User: The target is a bacterial transcriptional regulator of the TetR family.

Target sequence: MDPRERILSTAVRLFFAQGYAQTGINQLIDESGLARRTFYHHFESKEALGAAYLDFAAGQWLANLGAAFDGRRTARSAVTSLFEVLESFALETRFRGCGLLNMAAEFADAGSEMRARVQRYKDAQRKLLREKFRDLGAAPTYADQVHLLLEGAIAGASAHLDVWPLRTARTAALALLPEEESRR

Starting minibinder: ELLELYFRAFDAYKKGNPDELERLLEEMKKIIEEADKNGDSSDKKLANAVLYQIFFFKRYAKQARKARQ

Predicted starting complex, target first:
């Protein structure tokens, strides 16, 4: 395994499990199984490794959200698929929440480069949803509403250790779509 | 044991080997299930730590195999 990837995979596990602030550089070195010199050759600081973690986690997240739209021909079926993926995520990760938001909460300084990275990836998520829903004939305002419902629902599921916030958010997202046959 | 499987799964993902990745994920799932039933606190903490990546790797592997067809 490439040493850089071994370090990154160690960071991915530890930052998700125990948080960025609680993960010291010595633990990262020890659990990567690499010599200290080799570690610093690839990552000069915990902050550099944290940035690489955010880039990696965001990439996986955005790809996963995009894939929920694959083969869906209507906004209703896409929303249903999206929230099924989110429910599976919450259950299978045992309600640990969004790794990006969890890490952003650890950086109180608004000028932090790490917070700026989270902001850029949340903007990328919003743009992805706009593109996907536009291709299905939905307005950009609908995509923005789904973006907010998704963010609130993942946080709610984590706070309550339950999937009901995701199910409620799905119901709300479906209700915001125009009814095609019924007018009451 | 679980940790070494995690490193191998990460490597299989980076190399784009979805068949090997899926086999490794099934082995990890068994160990996690056993840790939930019989593991000590340390085993359970490690199991919880890898669940995030298992979720995304599993979805990647299925999609990558479909894309080959």
């Amino acid at each position: 395994m490439d040493p850089r990837e071994r370090i990154l995979s160690t960071a991915v596990r530890l930052f998700f499990a125990q948080g960025y602030a609680q993960t010291g550089i010595n633990q990262l070195i020890d659990e990567s199984g690499l010599a200290r010199r080799t570690f610093y050759h690839h990552f000069e600081s915990k902050e550099a490794l944290g940035a690489a973690y955010l880039d990696f986690a965001a990439g996986q997240w955005l790809a996963n959200l995009g894939a929920a739209f694959d083969g869906r021909r209507t906004a209703r079926s896409a929303v249903t698929s999206l929230f099924e993926v989110l429910e599976s995520f919450a259950l299978e990760t045992r309600f640990r929440g969004c790794g990006l938001l969890n890490m952003a909460a650890e950086f109180a300084d608004a000028g932090s480069e790490m917070r700026a990275r989270v902001q850029r990836y949340k903007d990328a998520q919003r743009k992805l949803l706009r593109e996907k829903f536009r291709d299905l004939g939905a307005a950009p305002t609908y995509a923005d509403q789904v973006h907010l419902l998704l963010e609130g629902a993942i946080a709610g599921a984590s706070a309550h250790l339950d999937v009901w916030p995701l199910r409620t958010a799905r119901t709300a997202a479906l209700a915001l779509l125009p009814e095609e046959e019924s007018r009451r | 044991e679980l940790l070494e499987l995690y490193f191998r799964a990460f490597d299989a993902y980076k190399k784009g080997n979805p068949d090997e990745l899926e086999r490794l994920l099934e082995e990890m799932k068994k160990i996690i299930e056993e840790a939930d039933k019989n593991g000590d606190s340390s085993d359970k903490k490690l199991a919880n730590a890898v669940l995030y990546q298992i979720f995304f790797f599993k979805r990647y592997a299925k999609q990558a195999r479909k894309a080959r067809q």

Expert: All structures and binding changes discussed here are a computational model's predictions, not experimental observations.

User: What does Lys14→Arg in the binder do in the first trial?

Expert: It ranks about the same, so the starting design remains the current lead. Lys14, on the binder's first helix, lies against the target's Glu5 and forms a salt bridge with it. Arginine keeps that pairing and also reaches the target's Phe56, with no evident benefit. Either long, positive side chain seems to serve.

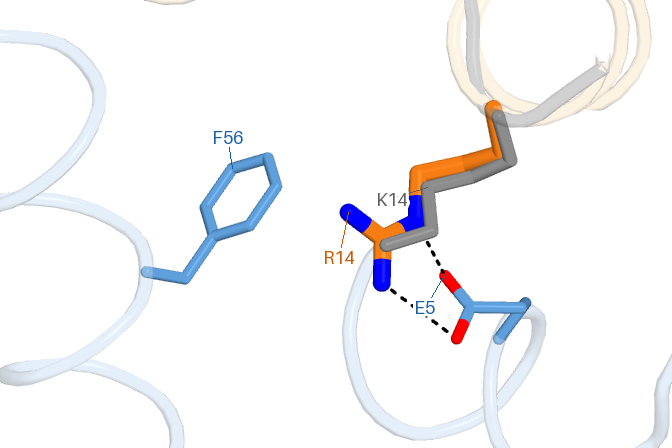
Lys14→Arg near the target's Glu5 and Phe56, with the old side chain gray, the new one orange and target residues blue. The close-ups each come from a single predicted structure, whose polar contacts are dashed; the text counts only contacts that most of the models share.

User: What about Leu51→Phe with Tyr52→Leu, on the binder's third helix?

Expert: The pair ranks far worse and is dropped. In the current lead, Leu51 rests on the target's Arg94, while Tyr52 sits against its Phe16, Phe89 and Thr93. Losing a ring among aromatic neighbours could be costly, as could extra bulk at 51, but the variant has no reliable predicted placement to examine.

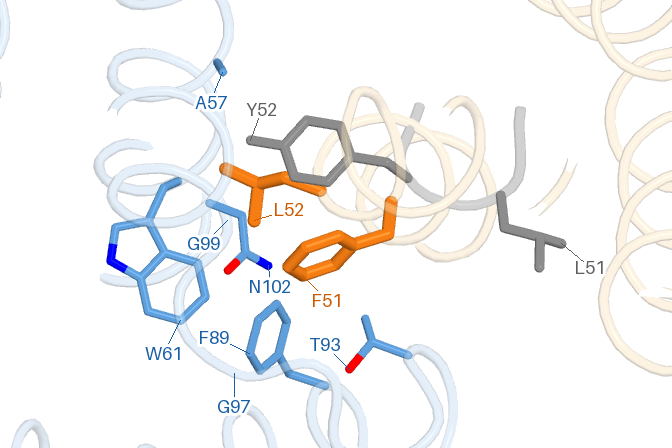
Leu51→Phe and Tyr52→Leu, with target residues including Trp61, Phe89 and Thr93.

User: And Tyr52→Arg together with Phe55→Tyr?

Expert: This is predicted to bind far worse, with no dependable docking, so the current lead stays. The binder's Phe55 normally contacts the target's Ser88, Phe89 and Glu92, sharing Phe89 with Tyr52. One swap brings a charge to this partly aromatic patch and the other a hydroxyl. Either might be hard to accommodate.

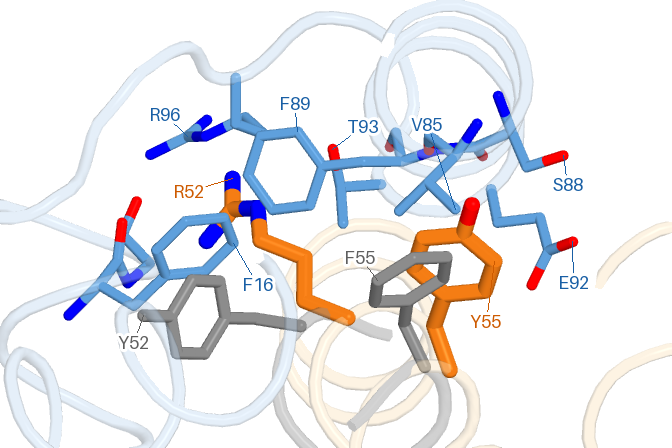
Tyr52→Arg and Phe55→Tyr laid onto the earlier design's pose, near the target's Phe16, Ser88, Phe89 and Glu92.

User: How do Phe10→Leu and Asp11→Asn fare on the first helix?

Expert: They rank far worse and are not kept. The binder's Phe10 nestles among the target's Met1, Leu8, Ser9 and Phe56, whereas leucine only grazes Glu5 and Ser9. Asn11 loses the contact Asp11 makes with Met1.

Nearby, the binder's Tyr6 loses its hydrogen bond to the target's Ser9 backbone and its contact with Arg13, and Phe7 leaves the target's Arg6. The helix seems to loosen, perhaps because leucine underfills the site, though the two swaps are not separated.

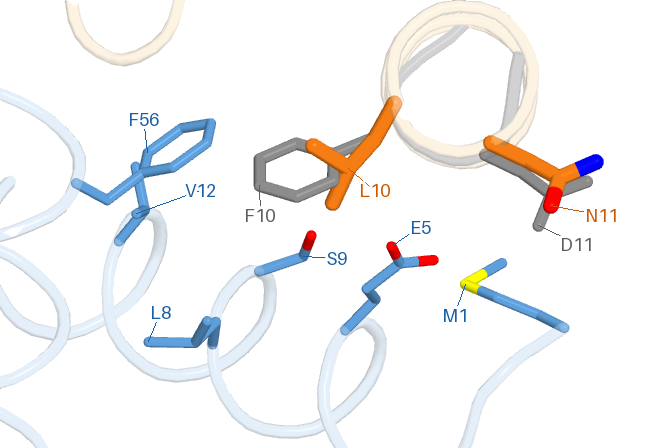
Phe10→Leu and Asp11→Asn, with the target's Met1, Glu5, Leu8, Ser9 and Phe56.

User: What if Phe10→Tyr is paired with Tyr52→Phe?

Expert: The design is predicted to bind far worse, and the current lead is unchanged. Tyr10 keeps the target's Ser9 and Phe56 but gives up Met1 and Leu8, and the binder's Asp11 also loses Met1. Phe52 stays on the target's Phe16 and Phe89, trading Thr93 for Ala57. A hydroxyl may fit poorly at 10, be missed at 52, or both.

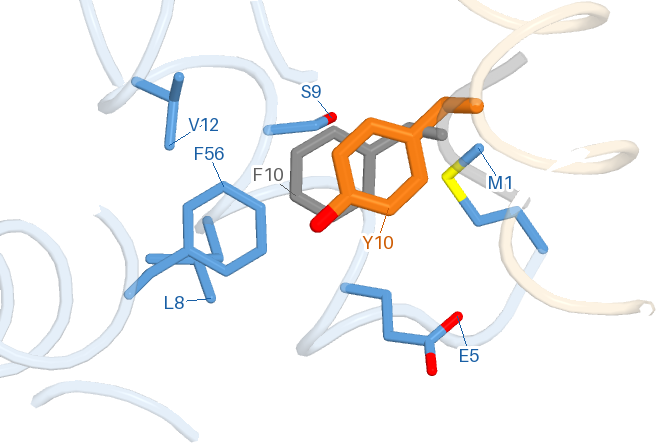
Phe10→Tyr beside the target's Met1, Leu8, Ser9 and Phe56.

User: What comes of Asp11→Arg with Phe55→Met?

Expert: That variant ranks far worse and is set aside. The swaps reverse a charge beside the target's Met1 and replace a rigid ring on its Phe89 with a flexible chain. No trustworthy arrangement of the complex emerges, so the contacts cannot show which matters more.

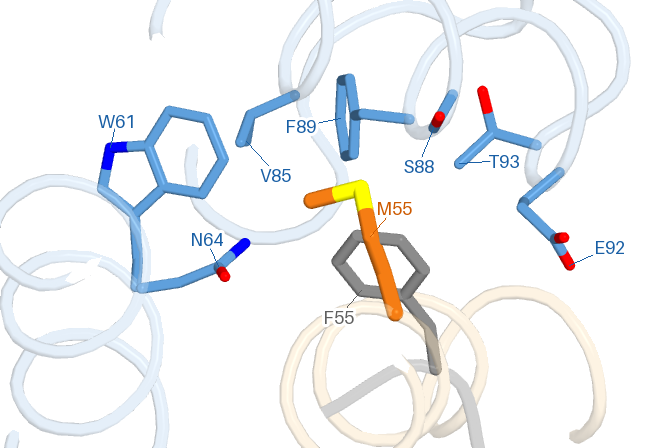
Phe55→Met, with target residues including Ser88, Phe89 and Glu92.

User: And Phe10→Trp alone?

Expert: It ranks better and becomes the current lead. Tryptophan retains the contacts with the target's Met1, Leu8, Ser9 and Phe56, extends to Val12 and hydrogen-bonds to Glu5. The binder's Tyr52 also exchanges the target's Thr93 for Val12.

The larger ring system probably fills this site more fully, and its NH offers a hydrogen bond that phenylalanine cannot. That fits the reduced packing of leucine and tyrosine here, although each came with a second swap.

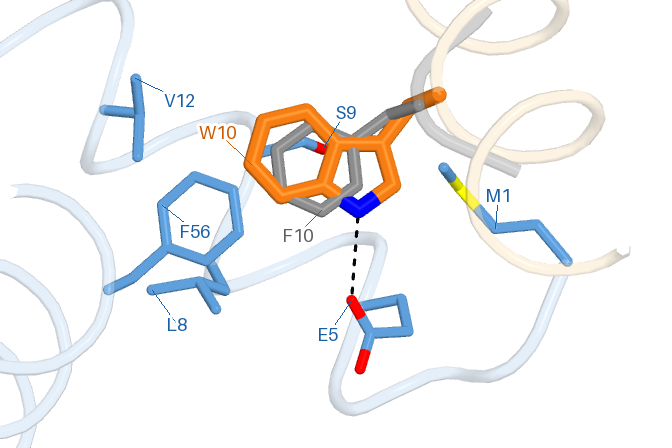
Phe10→Trp among the target's Met1, Glu5, Leu8, Ser9, Val12 and Phe56.

User: With Trp10 in place, what do Leu46→Phe and Lys58→Glu do?

Expert: Together they are predicted to bind far worse, and neither is carried forward. On the third helix, Leu46 touches the target's Arg13, and Lys58 forms a salt bridge with its Glu92. Glutamate at 58 would turn attraction into repulsion, while phenylalanine might crowd Arg13. Both ideas are tentative, because the variant's position on the target is uncertain.

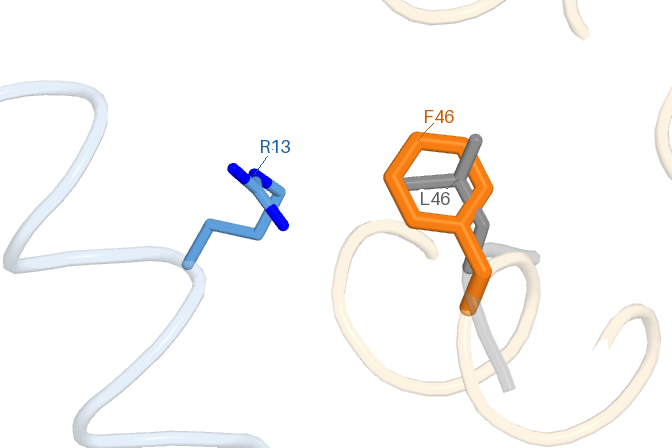
Leu46→Phe laid onto the earlier design's pose, beside the target's Arg13.

User: How about Phe55→Leu with Phe56→Pro in the binder?

Expert: The result ranks far worse, leaving the current lead in place. The binder's Phe56 lies against the target's Gln60, Trp61, Asn64 and Phe89, so the swaps remove adjacent rings from a broad contact surface. Proline also lacks the backbone NH that a helix uses for hydrogen bonding. No convincing complex is predicted, so the new contacts are unknown.

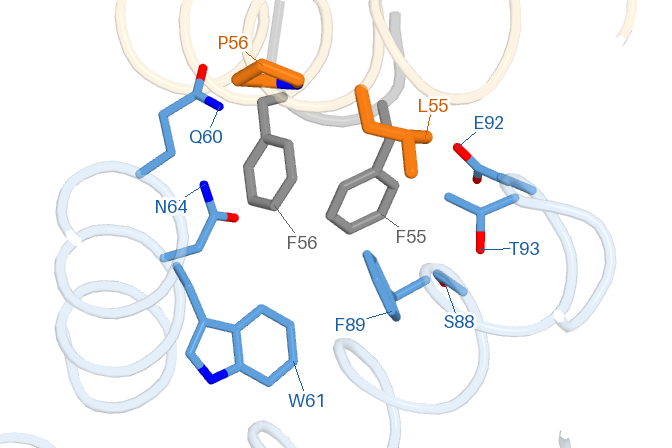
Phe55→Leu and Phe56→Pro laid onto the earlier design's pose, near the target's Gln60, Trp61, Asn64 and Phe89.

User: What happens with Leu3→Glu and Tyr13→Phe on the binder's first helix?

Expert: This design is predicted to bind better and takes over as the current lead. Leu3 simply rests against the target's Arg13, while glutamate keeps that contact and adds a salt bridge, despite coming near the target's negative Glu31. The binder's Phe13 touches the target's Phe56 just as tyrosine does, and its Val50 eases away from Arg13. The new charge pair is a plausible source of the gain, but neither swap is tested alone.

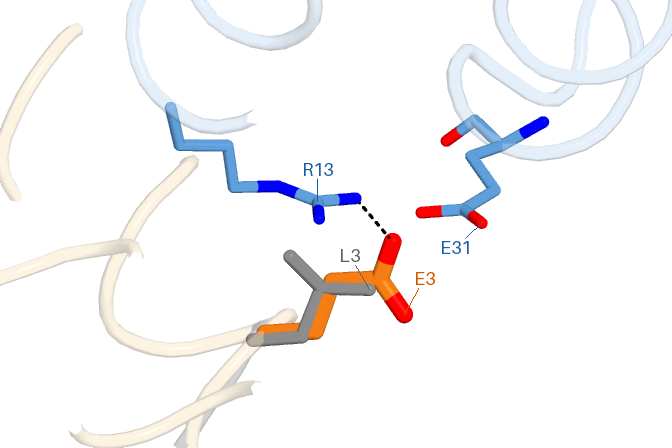
Leu3→Glu with the target's Arg13 and Glu31.

User: Does Glu22→Lys, on the second helix, change anything?

Expert: The ranking is essentially unchanged, and the swap is not adopted. Neither side chain makes a lasting contact with the target, which probably explains why reversing the charge matters so little.

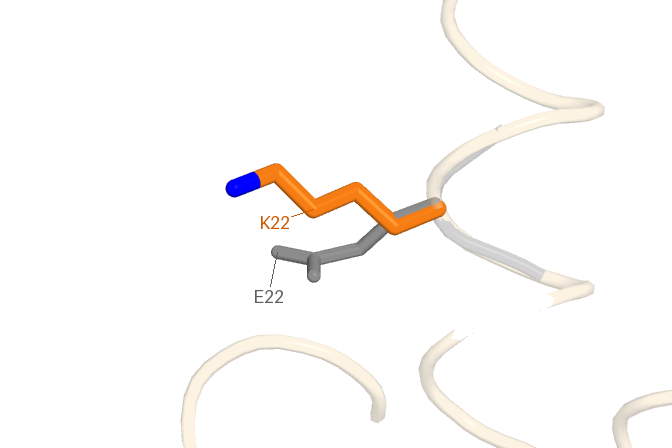
Glu22→Lys, with no target residue close enough to be drawn.

User: What does Phe55→Leu do by itself?

Expert: It ranks far worse, so Phe55 stays. With the ring on the target's Ser88, Phe89 and Glu92 replaced, the binder no longer has a reliable predicted placement. This trial isolates the position, and being hydrophobic is evidently not enough. The tyrosine and methionine variants also fare badly, albeit with companion swaps, suggesting a site suited to phenylalanine's particular shape.

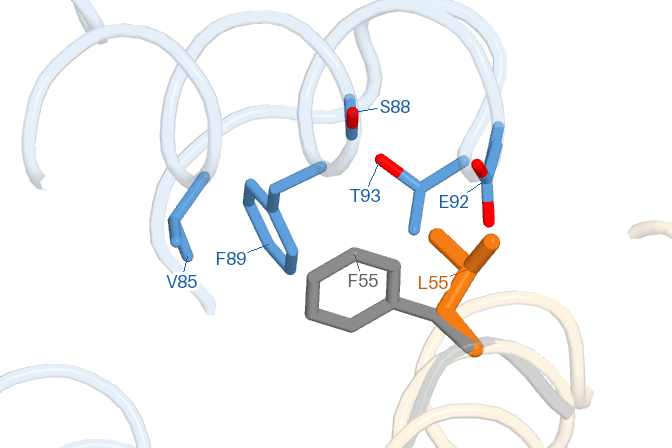
Phe55→Leu laid onto the earlier design's pose, near the target's Ser88, Phe89 and Glu92.

User: And Val50→Ile with Tyr52→Leu?

Expert: The pair is predicted to bind worse and is discarded. Ile50 presses on the target's Arg13, which valine only brushes. Leu52 keeps the target's Phe16 and Phe89 but exchanges Val12 for Thr93, and the binder's Phe56 loses Phe89. Leucine may support this aromatic cluster less well than tyrosine, though Ile50 could share responsibility.

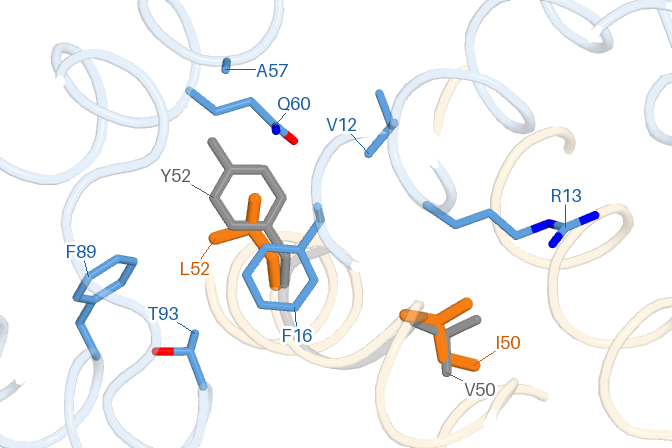
Val50→Ile and Tyr52→Leu, with the target's Val12, Arg13, Phe16, Phe89 and Thr93.

User: What about Ala49→Ser and Gln53→Pro, both on the third helix?

Expert: They rank better, and both enter the current lead. Ser49 keeps alanine's contact with the target's Arg13 and adds a hydrogen bond to it. Gln53 touches the target's Phe56 and hydrogen-bonds to Gln60, whereas proline sits against Val12 and Arg13.

The interface shifts elsewhere too. The binder's Phe7 gains the target's Ser32 and its Phe13 gains Gln60, while its Leu46, Asn48 and Phe56 lose their links to Arg13, Arg94 and Asn64, respectively. Proline usually strains a helix, but here its compact ring may fit well enough to compensate. The gain could also come from serine.

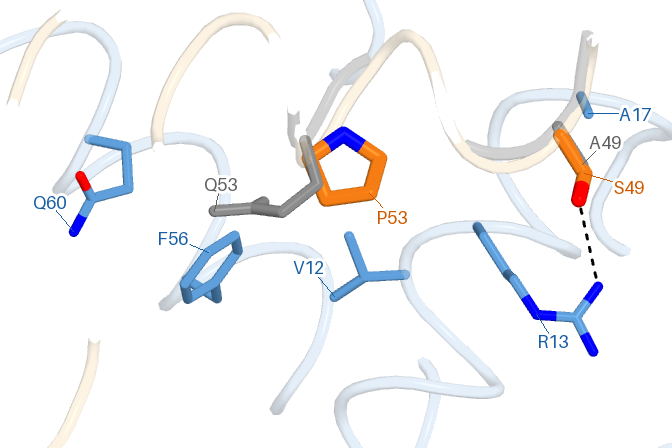
Ala49→Ser and Gln53→Pro, near the target's Val12, Arg13, Phe56 and Gln60.

User: From there, how do Ser49→Asp and Arg59→Lys compare?

Expert: They rank about level with the current lead, which is retained. Asp49 replaces serine's hydrogen bond to the target's Arg13 with a salt bridge and also touches Ala17. Lys59 still contacts the target's Asn64 but lacks arginine's hydrogen bond to it. The binder's Lys45 gains a hydrogen bond to the target's Gln18, yet comes close to the like-charged Arg13. These gains and losses may cancel.

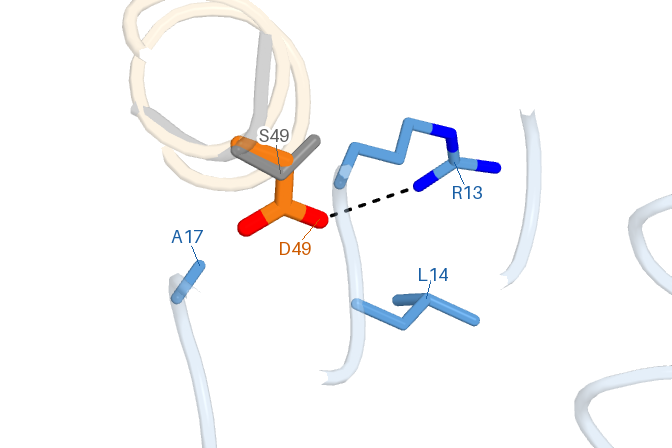
Ser49→Asp with the target's Arg13, Leu14 and Ala17.

User: What does Lys14→Arg do in this background?

Expert: It makes no appreciable difference to the ranking, so lysine stays. Here Lys14 touches the target's Glu5 without a salt bridge. Arginine forms one and reaches the target's Phe56, but the binder's Trp10 loses Met1. As in the first trial, added contact does not bring better predicted binding.

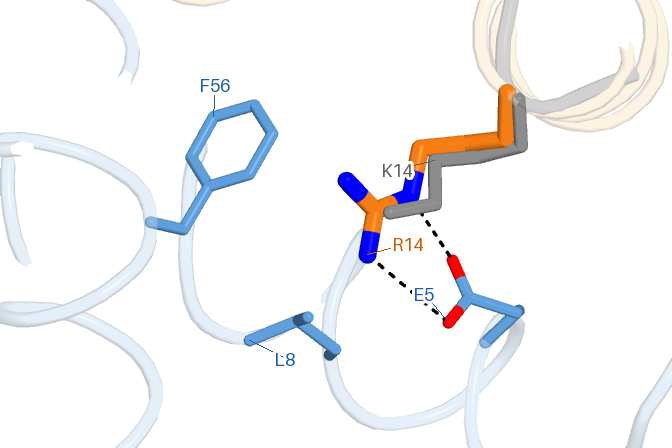
Lys14→Arg near the target's Glu5, Leu8 and Phe56.

User: Which design is best overall?

Expert: It is the one carrying Leu3→Glu, Phe10→Trp, Tyr13→Phe, Ala49→Ser and Gln53→Pro. It ranks far better than the start, and its interface is predicted with confidence.

Final sequence: ELEELYFRAWDAFKKGNPDELERLLEEMKKIIEEADKNGDSSDKKLANSVLYPIFFFKRYAKQARKARQ

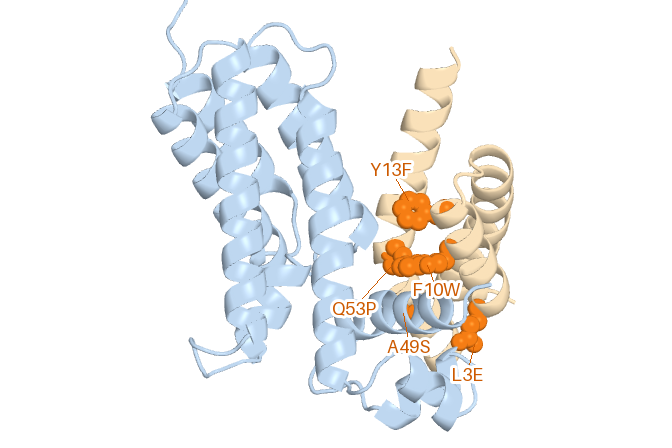
The whole final complex, with the target pale blue, the binder pale orange and side chains that differ from the start as orange spheres.

User: What does this target want from a binder?

Expert: The predictions favor aromatic side chains on the binder's first and third helices. The clearest cases are tryptophan at 10, in the site lined by the target's Met1, Leu8, Val12 and Phe56, and phenylalanine at 55, against its Phe89. Tyr52 beside the target's Phe16 and Phe89, and the binder's Phe56 beside Trp61, also look worth keeping, though that evidence comes from paired swaps.

Around these rings, the favored design offers polar partners: Glu3 and Ser49 for the target's Arg13, Tyr6 for its Ser9 backbone, Asp36 for Arg94, Lys58 for Glu92 and Arg59 for Asn64. Proline at 53 is favored alongside Ser49, and lysine or arginine suits 14 about equally.

The predictions argue against replacing Phe55 with leucine and, less directly, against shrinking the other interface rings, putting tyrosine at 10 or proline at 56, or facing the target's Glu92 with a negative charge. An extra salt bridge is no guarantee of better predicted binding.